# Minibinder design against a Pseudonocardia L,D-transpeptidase family protein

The target was an L,D-transpeptidase family protein from Pseudonocardia, possibly a single domain of it.

Target sequence: MVGPPRAFPLAVLAVAVLGTGNAHAQPAPPTPALIAGTPCATGYKACVSLGDQRAWLTDGAKVVSGPIDVISGGPGQETPSGNFAVEWKNKDHKSGEHKTPEGLPSPMPFAVFFAAGGIAFHEGTMDRPSAGCVRLPRAEAEKYFNILQVGDKVQVIGG

Starting binder sequence: GSKVRLNLNPDSDIPFLLDAEEWDAERDENGIFVLRVRTTDGEEHEMEFTERHFRLVAEASGDPDLIAAADRLA

Predicted complex (target, then binder):
């Protein structure tokens, strides 16, 4: 029986694969350079390691503070990993979701929000997992609040 | 501006509500949006936002004066 029209339609399809030339010509993306002493790429002003439960502040190229111990989200409420930016800051933030033992909104002092779902750096207890935020001791939370600016990049490395 | 209920976490299932009695918004020399609020219970807040997040807050509020501020300061 007739072979398929090996006709110019198939040859045209072969020519339509010209997009493959662009794929072959493109160099592999460069491996991100890491900030020495951290697991984070250059350009990230805050770096969190969920696996190590540590964080650093950087100037985008070098560590300027840390590592410090942090407490992140627990099972089922894990802190998201990825690449983020500071979206907003509220020095005296209070959570409507989490309550004190007295039933009042839980304080989130020095809150620096960087991920959807209300995920922030803030001061808080260091003795149990959070609901997703990255808790810091007070001195460090105040430092993070004062140093990180809206728009600064935040990288969270998974465990 | 005047009386508005703000949700400062409009892209979250966990809202943060603030009942503003008065508010004032500006954009500083670095392009950061600054919102100052006096709440109905008398607390004063100063918050900093990206343009993107300020607009999300403004649009979620439904307040035409706050939306106009977002447009004016953009």
């Amino acid at each position: 029986m007739v072979g398929p029209p090996r006709a110019f339609p198939l040859a045209v399809l072969a020519v339509a694969v010209l997009g493959t030339g662009n794929a072959h010509a493109q160099p592999a993306p460069p491996t991100p350079a890491l900030i020495a002493g951290t697991p984070c790429a250059t350009g990230y002003k805050a770096c969190v390691s969920l696996g190590d439960q540590r964080a650093w502040l950087t100037d985008g190229a070098k560590v300027v503070s840390g590592p410090i111990d942090v407490i992140s989200g627990g099972p089922g409420q894990e802190t998201p990993s990825g690449n983020f930016a500071v979206e907003w800051k509220n020095k005296d933030h209070k959570s409507g979701e989490h309550k004190t033992p007295e039933g009042l909104p839980s304080p989130m002092p020095f809150a620096v929000f960087f991920a959807a779902g209300g995920i922030a750096f803030h001061e808080g207890t260091m003795d149990r997992p959070s609901a997703g935020c990255v808790r810091l001791p007070r001195a460090e939370a105040e430092k993070y609040f004062n140093i990180l600016q809206v728009g600064d990049k935040v990288q969270v490395i998974g465990g | 501006g005047s009386k508005v209920r703000l949700n400062l976490n409009p892209d979250s299932d966990i809202p943060f509500l603030l009942d503003a009695e008065e508010w004032d918004a500006e954009r500083d020399e670095n392009g950061i949006f600054v919102l100052r609020v006096r709440t109905t219970d008398g607390e004063e807040h100063e918050m900093e936002f990206t343009e993107r997040h300020f607009r999300l807050v403004a649009e979620a509020s439904g307040d035409p004066d706050l939306i106009a501020a977002a447009d004016r300061l953009a």

Every structure and outcome here came from computational prediction, and none was measured in a laboratory.

## Step 1: His45

Glutamine in place of the binder's His45 improved predicted binding. On strand 4, the histidine had only grazed the target's Asn90, whereas glutamine formed a hydrogen bond with it. The flexible amide probably reached this polar partner more easily than the ring had. This variant became the parent sequence.

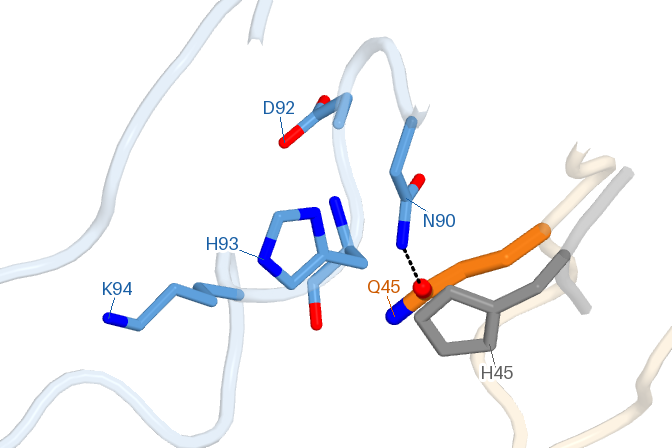
Glutamine (orange) in place of His45 (gray), with the target's Asn90, Asp92, His93 and Lys94 in blue. Only one of the repeated predictions is pictured each time, with dashes for its possible hydrogen bonds; the text counts only contacts that most of the models share.

## Step 2: Asn9 and Glu46

With phenylalanine in place of Asn9 and methionine in place of Glu46, predicted binding was greatly reduced. Phe9, in a loop, turned glancing contacts into packing against the target's Trp88 and Gly118 and also reached its Phe113. Position 46 on strand 4 stayed at the margin of the interface. Meanwhile the binder's Phe16 lost contact with Trp88, so the two phenylalanines may have competed for one surface, although neither replacement was tested alone.

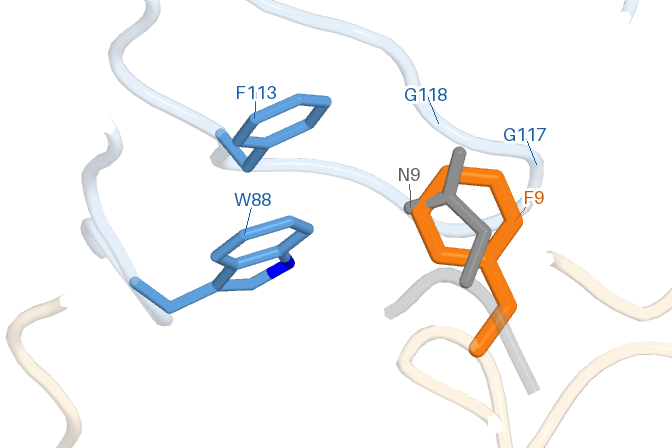
Phenylalanine in place of Asn9, beside the target's Trp88, Phe113, Gly117 and Gly118.

## Step 3: Leu18

Lysine in place of Leu18 sharply reduced predicted binding. This strand 2 leucine had made no consistent contact with the target, yet the variant could not be placed reliably. A charge here may have disturbed the binder's own hydrophobic packing.

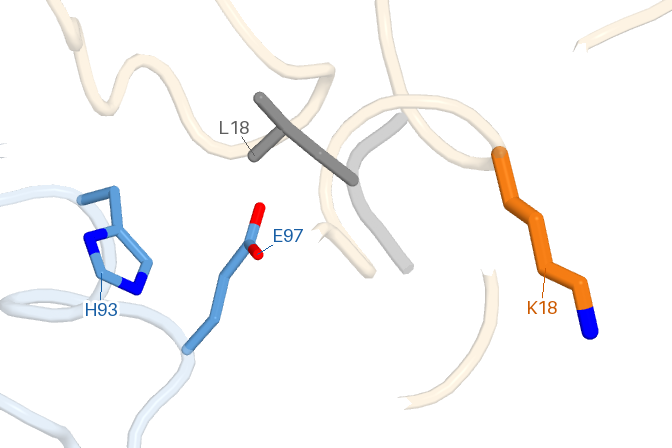
Lysine in place of Leu18, overlaid on the parent's pose, with the target's His93 and Glu97.

## Step 4: Phe16 and Gln45

Aspartate in place of Phe16, together with leucine in place of Gln45, improved predicted binding. The loop phenylalanine had lain against the target's Trp88, His93 and Phe113. Aspartate instead hydrogen-bonded to His93 and the backbone of Gly96 and rested against Ser95, a plausible fit for a small carboxylate beside a polar loop. The binder's Ser12 also gained a hydrogen bond to the target's Glu97, and its Thr50 gained one to the backbone of the target's Glu87.

Leu45 gave up the bond to the target's Asn90, which was evidently dispensable in this combination. The step did not separate the replacements, and both entered the parent sequence.

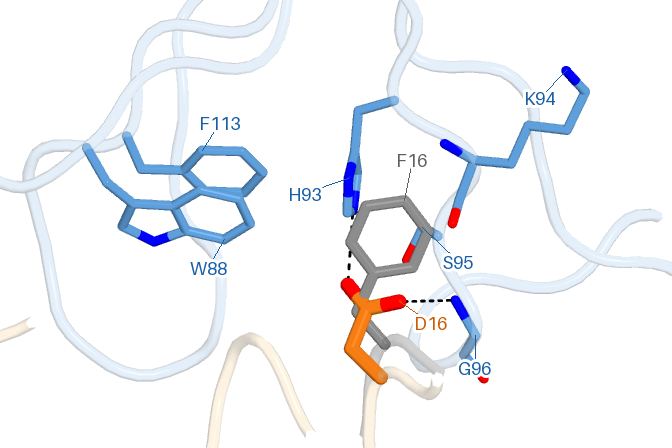
Aspartate in place of Phe16, among the target's Trp88, His93 to Gly96, and Phe113.

## Step 5: Asp16

Asparagine in place of Asp16 left predicted binding much reduced. The amide still hydrogen-bonded to the target's His93, but its backbone partner shifted from Gly96 to Lys94, and it no longer packed against Ser95. Since the side chains are nearly the same size, the loss probably reflected the missing charge or the exchange of an acceptor oxygen for a donor group.

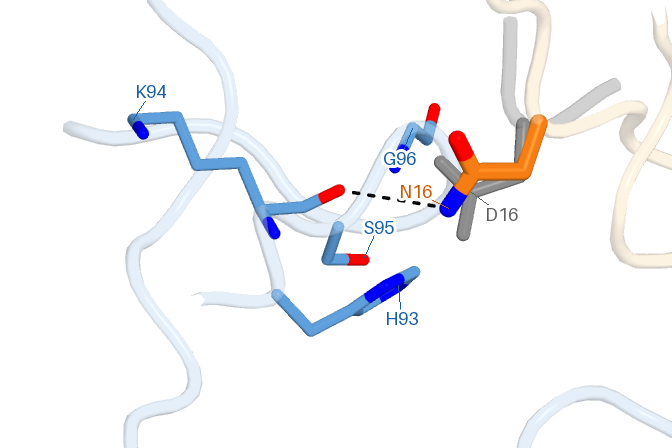
Asparagine in place of Asp16, next to the target's His93, Lys94, Ser95 and Gly96.

## Step 6: Arg52

Predicted binding was reduced by glutamate in place of Arg52. From helix 1, the arginine had formed a salt bridge with the target's Glu87. Glutamate, carrying the same charge as that partner, made no lasting contact, and the binder's Thr50 also lost a hydrogen bond to Glu87.

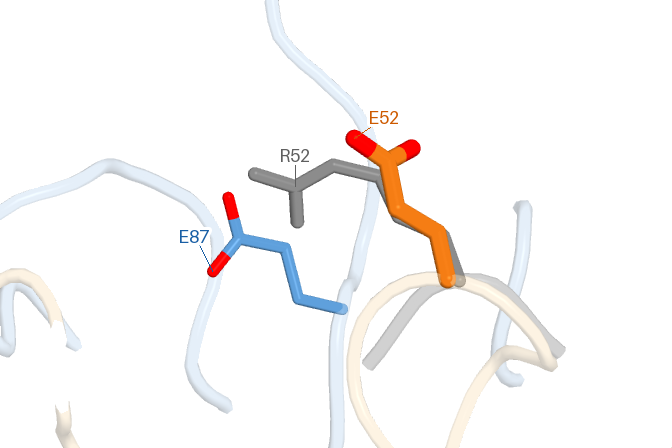
Glutamate in place of Arg52, with the target's Glu87.

## Step 7: Pro15 and Arg52

Serine in place of Pro15 and lysine in place of Arg52 together reduced predicted binding by a wide margin. Loop position 15 only brushed the target's Gly96 and Glu97, before and after. Lysine kept the positive charge but lost the salt bridge to the target's Glu87, suggesting that arginine's reach and broad guanidinium group mattered.

The binder's Ser12 and Thr50 lost hydrogen bonds to Glu97 and Glu87 respectively, and its Asp11 came near the like-charged Glu87. Removing the proline may also have loosened the loop, so the loss could not be assigned to lysine alone.

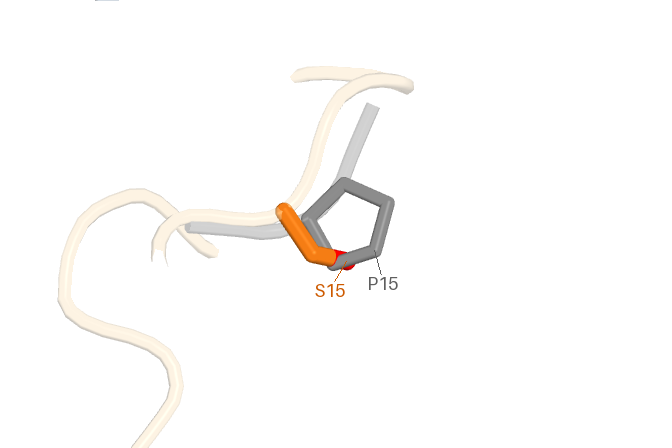
Serine in place of Pro15, with no target residue close enough to be drawn.

## Step 8: Asp16 and Glu48

Combining asparagine in place of Asp16 with glutamine in place of Glu48 greatly reduced predicted binding. No dependable bound arrangement emerged. In the parent sequence, Glu48 on strand 4 had paired with the target's Lys89 through both a backbone hydrogen bond and a salt bridge, and a neutral amide cannot supply the latter. Asn16 had already been costly alone, leaving the share of Gln48 unknown.

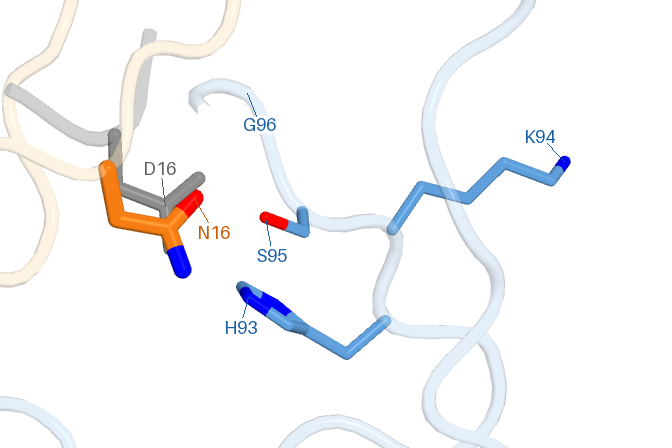
Asparagine in place of Asp16, shown with the target's His93 to Gly96.

## Step 9: Asp11 and Pro15

Serine in place of Asp11 and serine in place of Pro15 gave strongly reduced predicted binding. Position 11 lost its faint contact with the target's Ala116 and Gly117, while position 15 still skimmed its Gly96 and Glu97. Farther along the chain, the binder's Thr50 lost hydrogen bonds to the target's Glu87. The slight local changes hardly explained the outcome, though an altered loop shape might have.

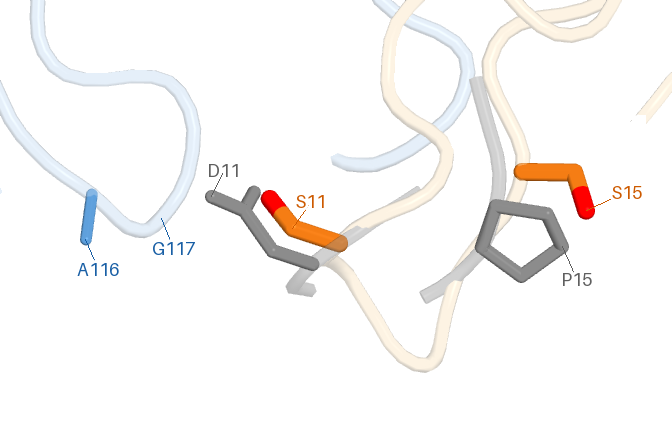
Serine in place of both Asp11 and Pro15, with the target's Ala116 and Gly117.

## Step 10: Asp16 and Phe49

For glutamate in place of Asp16 with isoleucine in place of Phe49, predicted binding was far reduced. The longer acid hydrogen-bonded to the target's His93 and Ser95 but missed the backbone of Gly96. Ile49 on strand 4 still packed against the target's Trp88, now joined by the binder's Met47. The hydrogen bonds from the binder's Ser12 to Glu97 and from its Thr50 to the Glu87 backbone disappeared. Either the extra length or the missing ring could have been responsible.

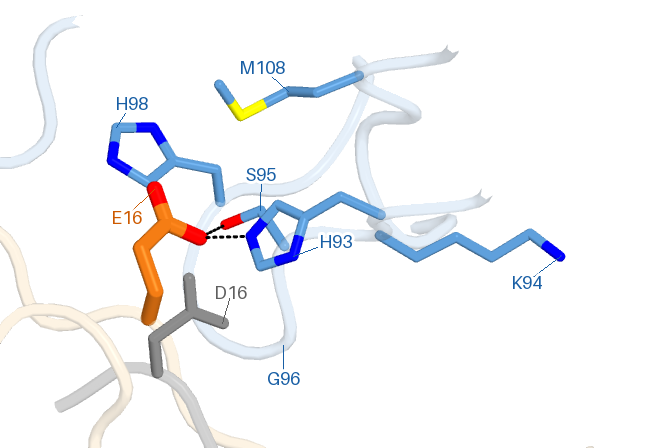
Glutamate in place of Asp16, near the target's His93 to Gly96, His98 and Met108.

## Step 11: Phe49

Valine in place of Phe49 reduced predicted binding severely. As with isoleucine, contact with the target's Trp88 survived and the binder's Met47 joined in, but its Thr50 lost a bond to the target's Glu87 backbone. The binder's Asp16 also came away from the target's Ser95. A smaller, branched side chain apparently could not support the interface as the broad aromatic ring had.

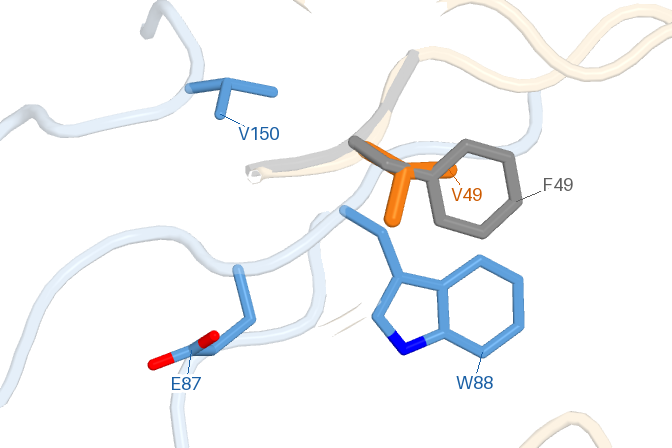
Valine in place of Phe49, beside the target's Glu87, Trp88 and Val150.

## Step 12: Ile14 and Glu48

Tryptophan in place of Ile14, paired with aspartate in place of Glu48, markedly reduced predicted binding. The loop isoleucine had packed against the target's Glu97, whereas the bulky tryptophan merely grazed its Thr100 and Ser106. Asp48 kept the charge but lost both the salt bridge and the backbone pairing with the target's Lys89, perhaps because it was too short. The binder's Ser12, Asp16 and Thr50 lost contacts too, and the two replacements' effects could not be separated.

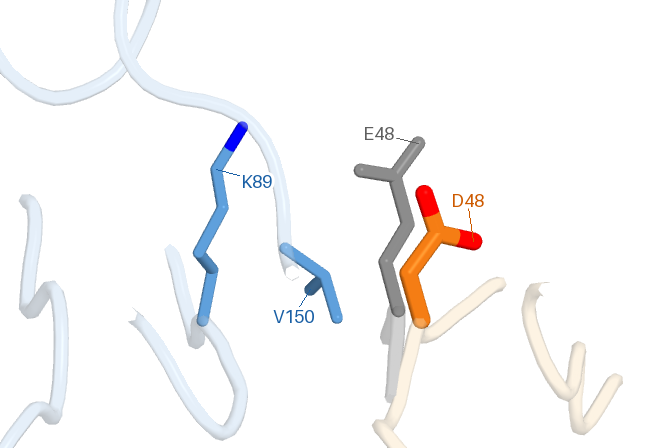
Aspartate in place of Glu48, with the target's Lys89 and Val150.

## Step 13: Leu8

Predicted binding was heavily reduced with tyrosine in place of Leu8. The loop leucine had nestled against the target's Trp88, and the variant had no trustworthy placement on the target. The larger, rigid phenol may not have fitted that space.

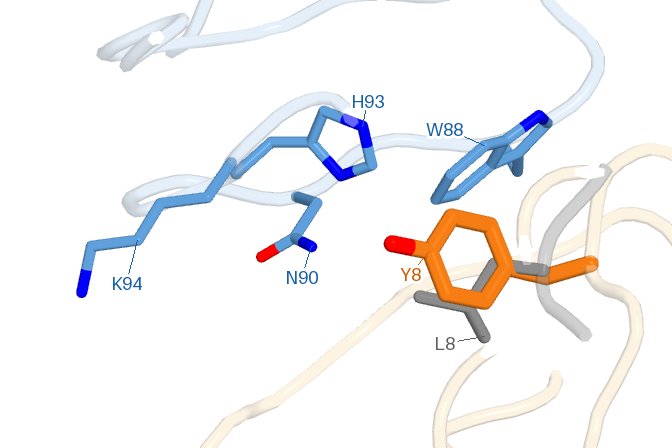
Tyrosine in place of Leu8, with the target's Trp88, Asn90, His93 and Lys94.

## Step 14: Met47

Leucine in place of Met47 greatly reduced predicted binding. From strand 4, methionine had packed against the target's Asn90, while leucine made only fleeting contact with its Lys89. The binder's Ser12 and Asp16 lost their bonds to the target's Glu97 and Gly96 respectively. Hydrophobicity alone seemed insufficient, and methionine's long, unbranched shape probably mattered.

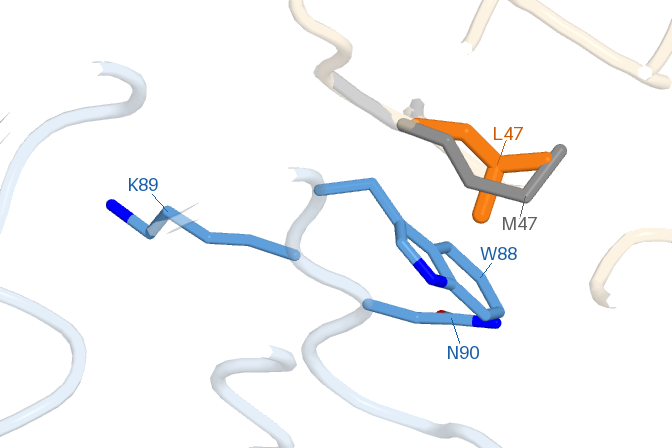
Leucine in place of Met47, alongside the target's Trp88, Lys89 and Asn90.

## Step 15: Ala20

Valine in place of Ala20 improved predicted binding. Neither side chain at this strand 2 position made regular contact with the target, so the contacts offered no explanation. Valine favors β-strands and may have steadied the binder's sheet. It was carried into the parent sequence.

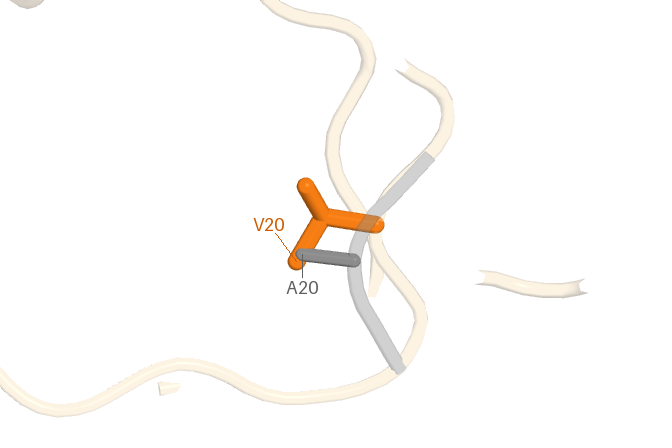
Valine in place of Ala20, with no target residue near enough to be shown.

## Step 16: Leu8 and Thr50

Valine in place of Leu8 and valine in place of Thr50 left predicted binding greatly reduced. Val8 still packed against the target's Trp88. Val50, in the loop after strand 4, retained backbone pairing with the target's Glu87 and packing against its Glu87 and Val150, but lacked threonine's additional hydrogen bonds to Glu87. The binder's His53 also stopped packing against Glu87, and its Asp11 drew near that acid. The missing hydroxyl was a plausible cause, though the shorter side chain at position 8 may have contributed.

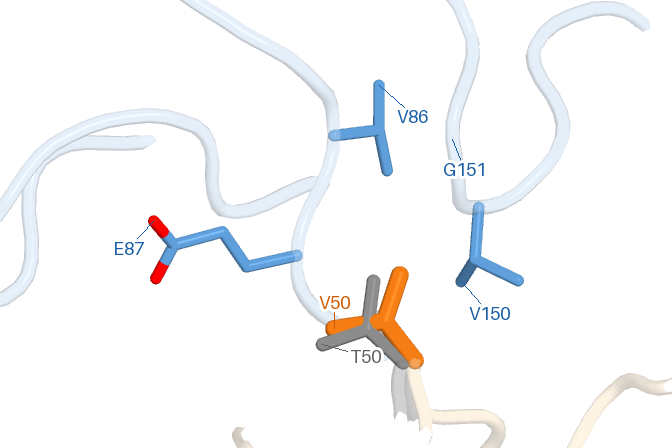
Valine in place of Thr50, among the target's Val86, Glu87, Val150 and Gly151.

## Step 17: Asp16

Asparagine in place of Asp16, now in the parent sequence carrying Val20, again sharply reduced predicted binding. As in step 5, it kept the bond to the target's His93 but switched from the Gly96 backbone to that of Lys94. Asp16 had sat near the target's like-charged Glu97, yet relieving that possible repulsion did not appear to make up for losing the carboxylate's interactions.

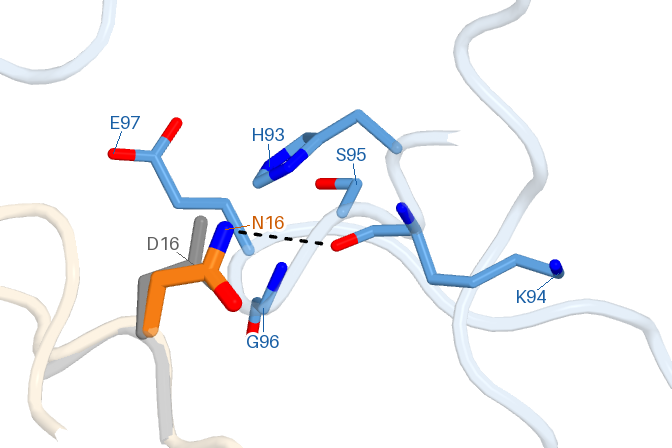
Asparagine in place of Asp16, next to the target's loop from His93 to Glu97.

## Final design

The best design came from step 15, with aspartate in place of Phe16, valine in place of Ala20 and leucine in place of His45. Its predicted binding was greatly improved over the start, and its interface was modelled with confidence.

Final binder sequence: GSKVRLNLNPDSDIPDLLDVEEWDAERDENGIFVLRVRTTDGEELEMEFTERHFRLVAEASGDPDLIAAADRLA

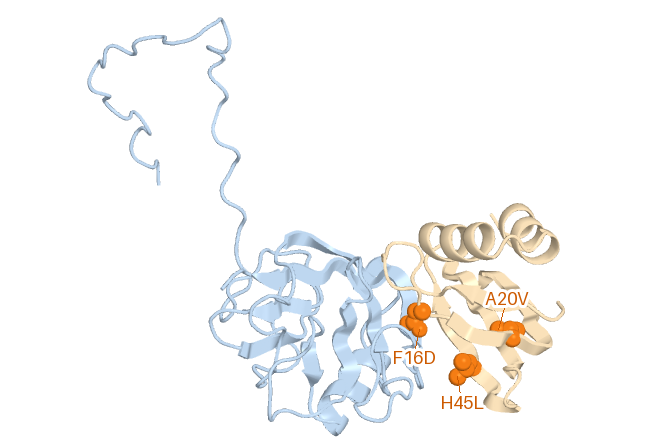
The final complex, with the target in pale blue, the binder in pale orange and the side chains that differ from the start as orange spheres.

## What the predictions favored

Along the target's strand from Glu87 to Asn90, the predictions favored backbone pairing through the binder's Glu48 and Thr50, supported by well-matched side chains. These were a long acid at 48 for Lys89, a hydroxyl at 50 and arginine at 52 for Glu87, and methionine at 47 against Asn90. The evidence for positions 48 and 50 came only from paired replacements. The target's Trp88 was best served by leucine at 8 and an aromatic ring at 49, with the binder's untested His53 also bonding to it.

At the target's loop from His93 to Glu97, the predictions favored a short carboxylate at binder position 16, with Ser12 and Ile14 meeting Glu97. Away from the interface, they favored keeping Leu18 and having valine at 20.

The replacements to avoid included a neutral amide at 16, an acid at 52, a charged lysine at 18, tyrosine at 8 and smaller branched side chains at 47 or 49. Both variants lacking Pro15 also fared poorly. Keeping a residue's charge or hydrophobic character was often not enough to preserve predicted binding when its length or shape changed.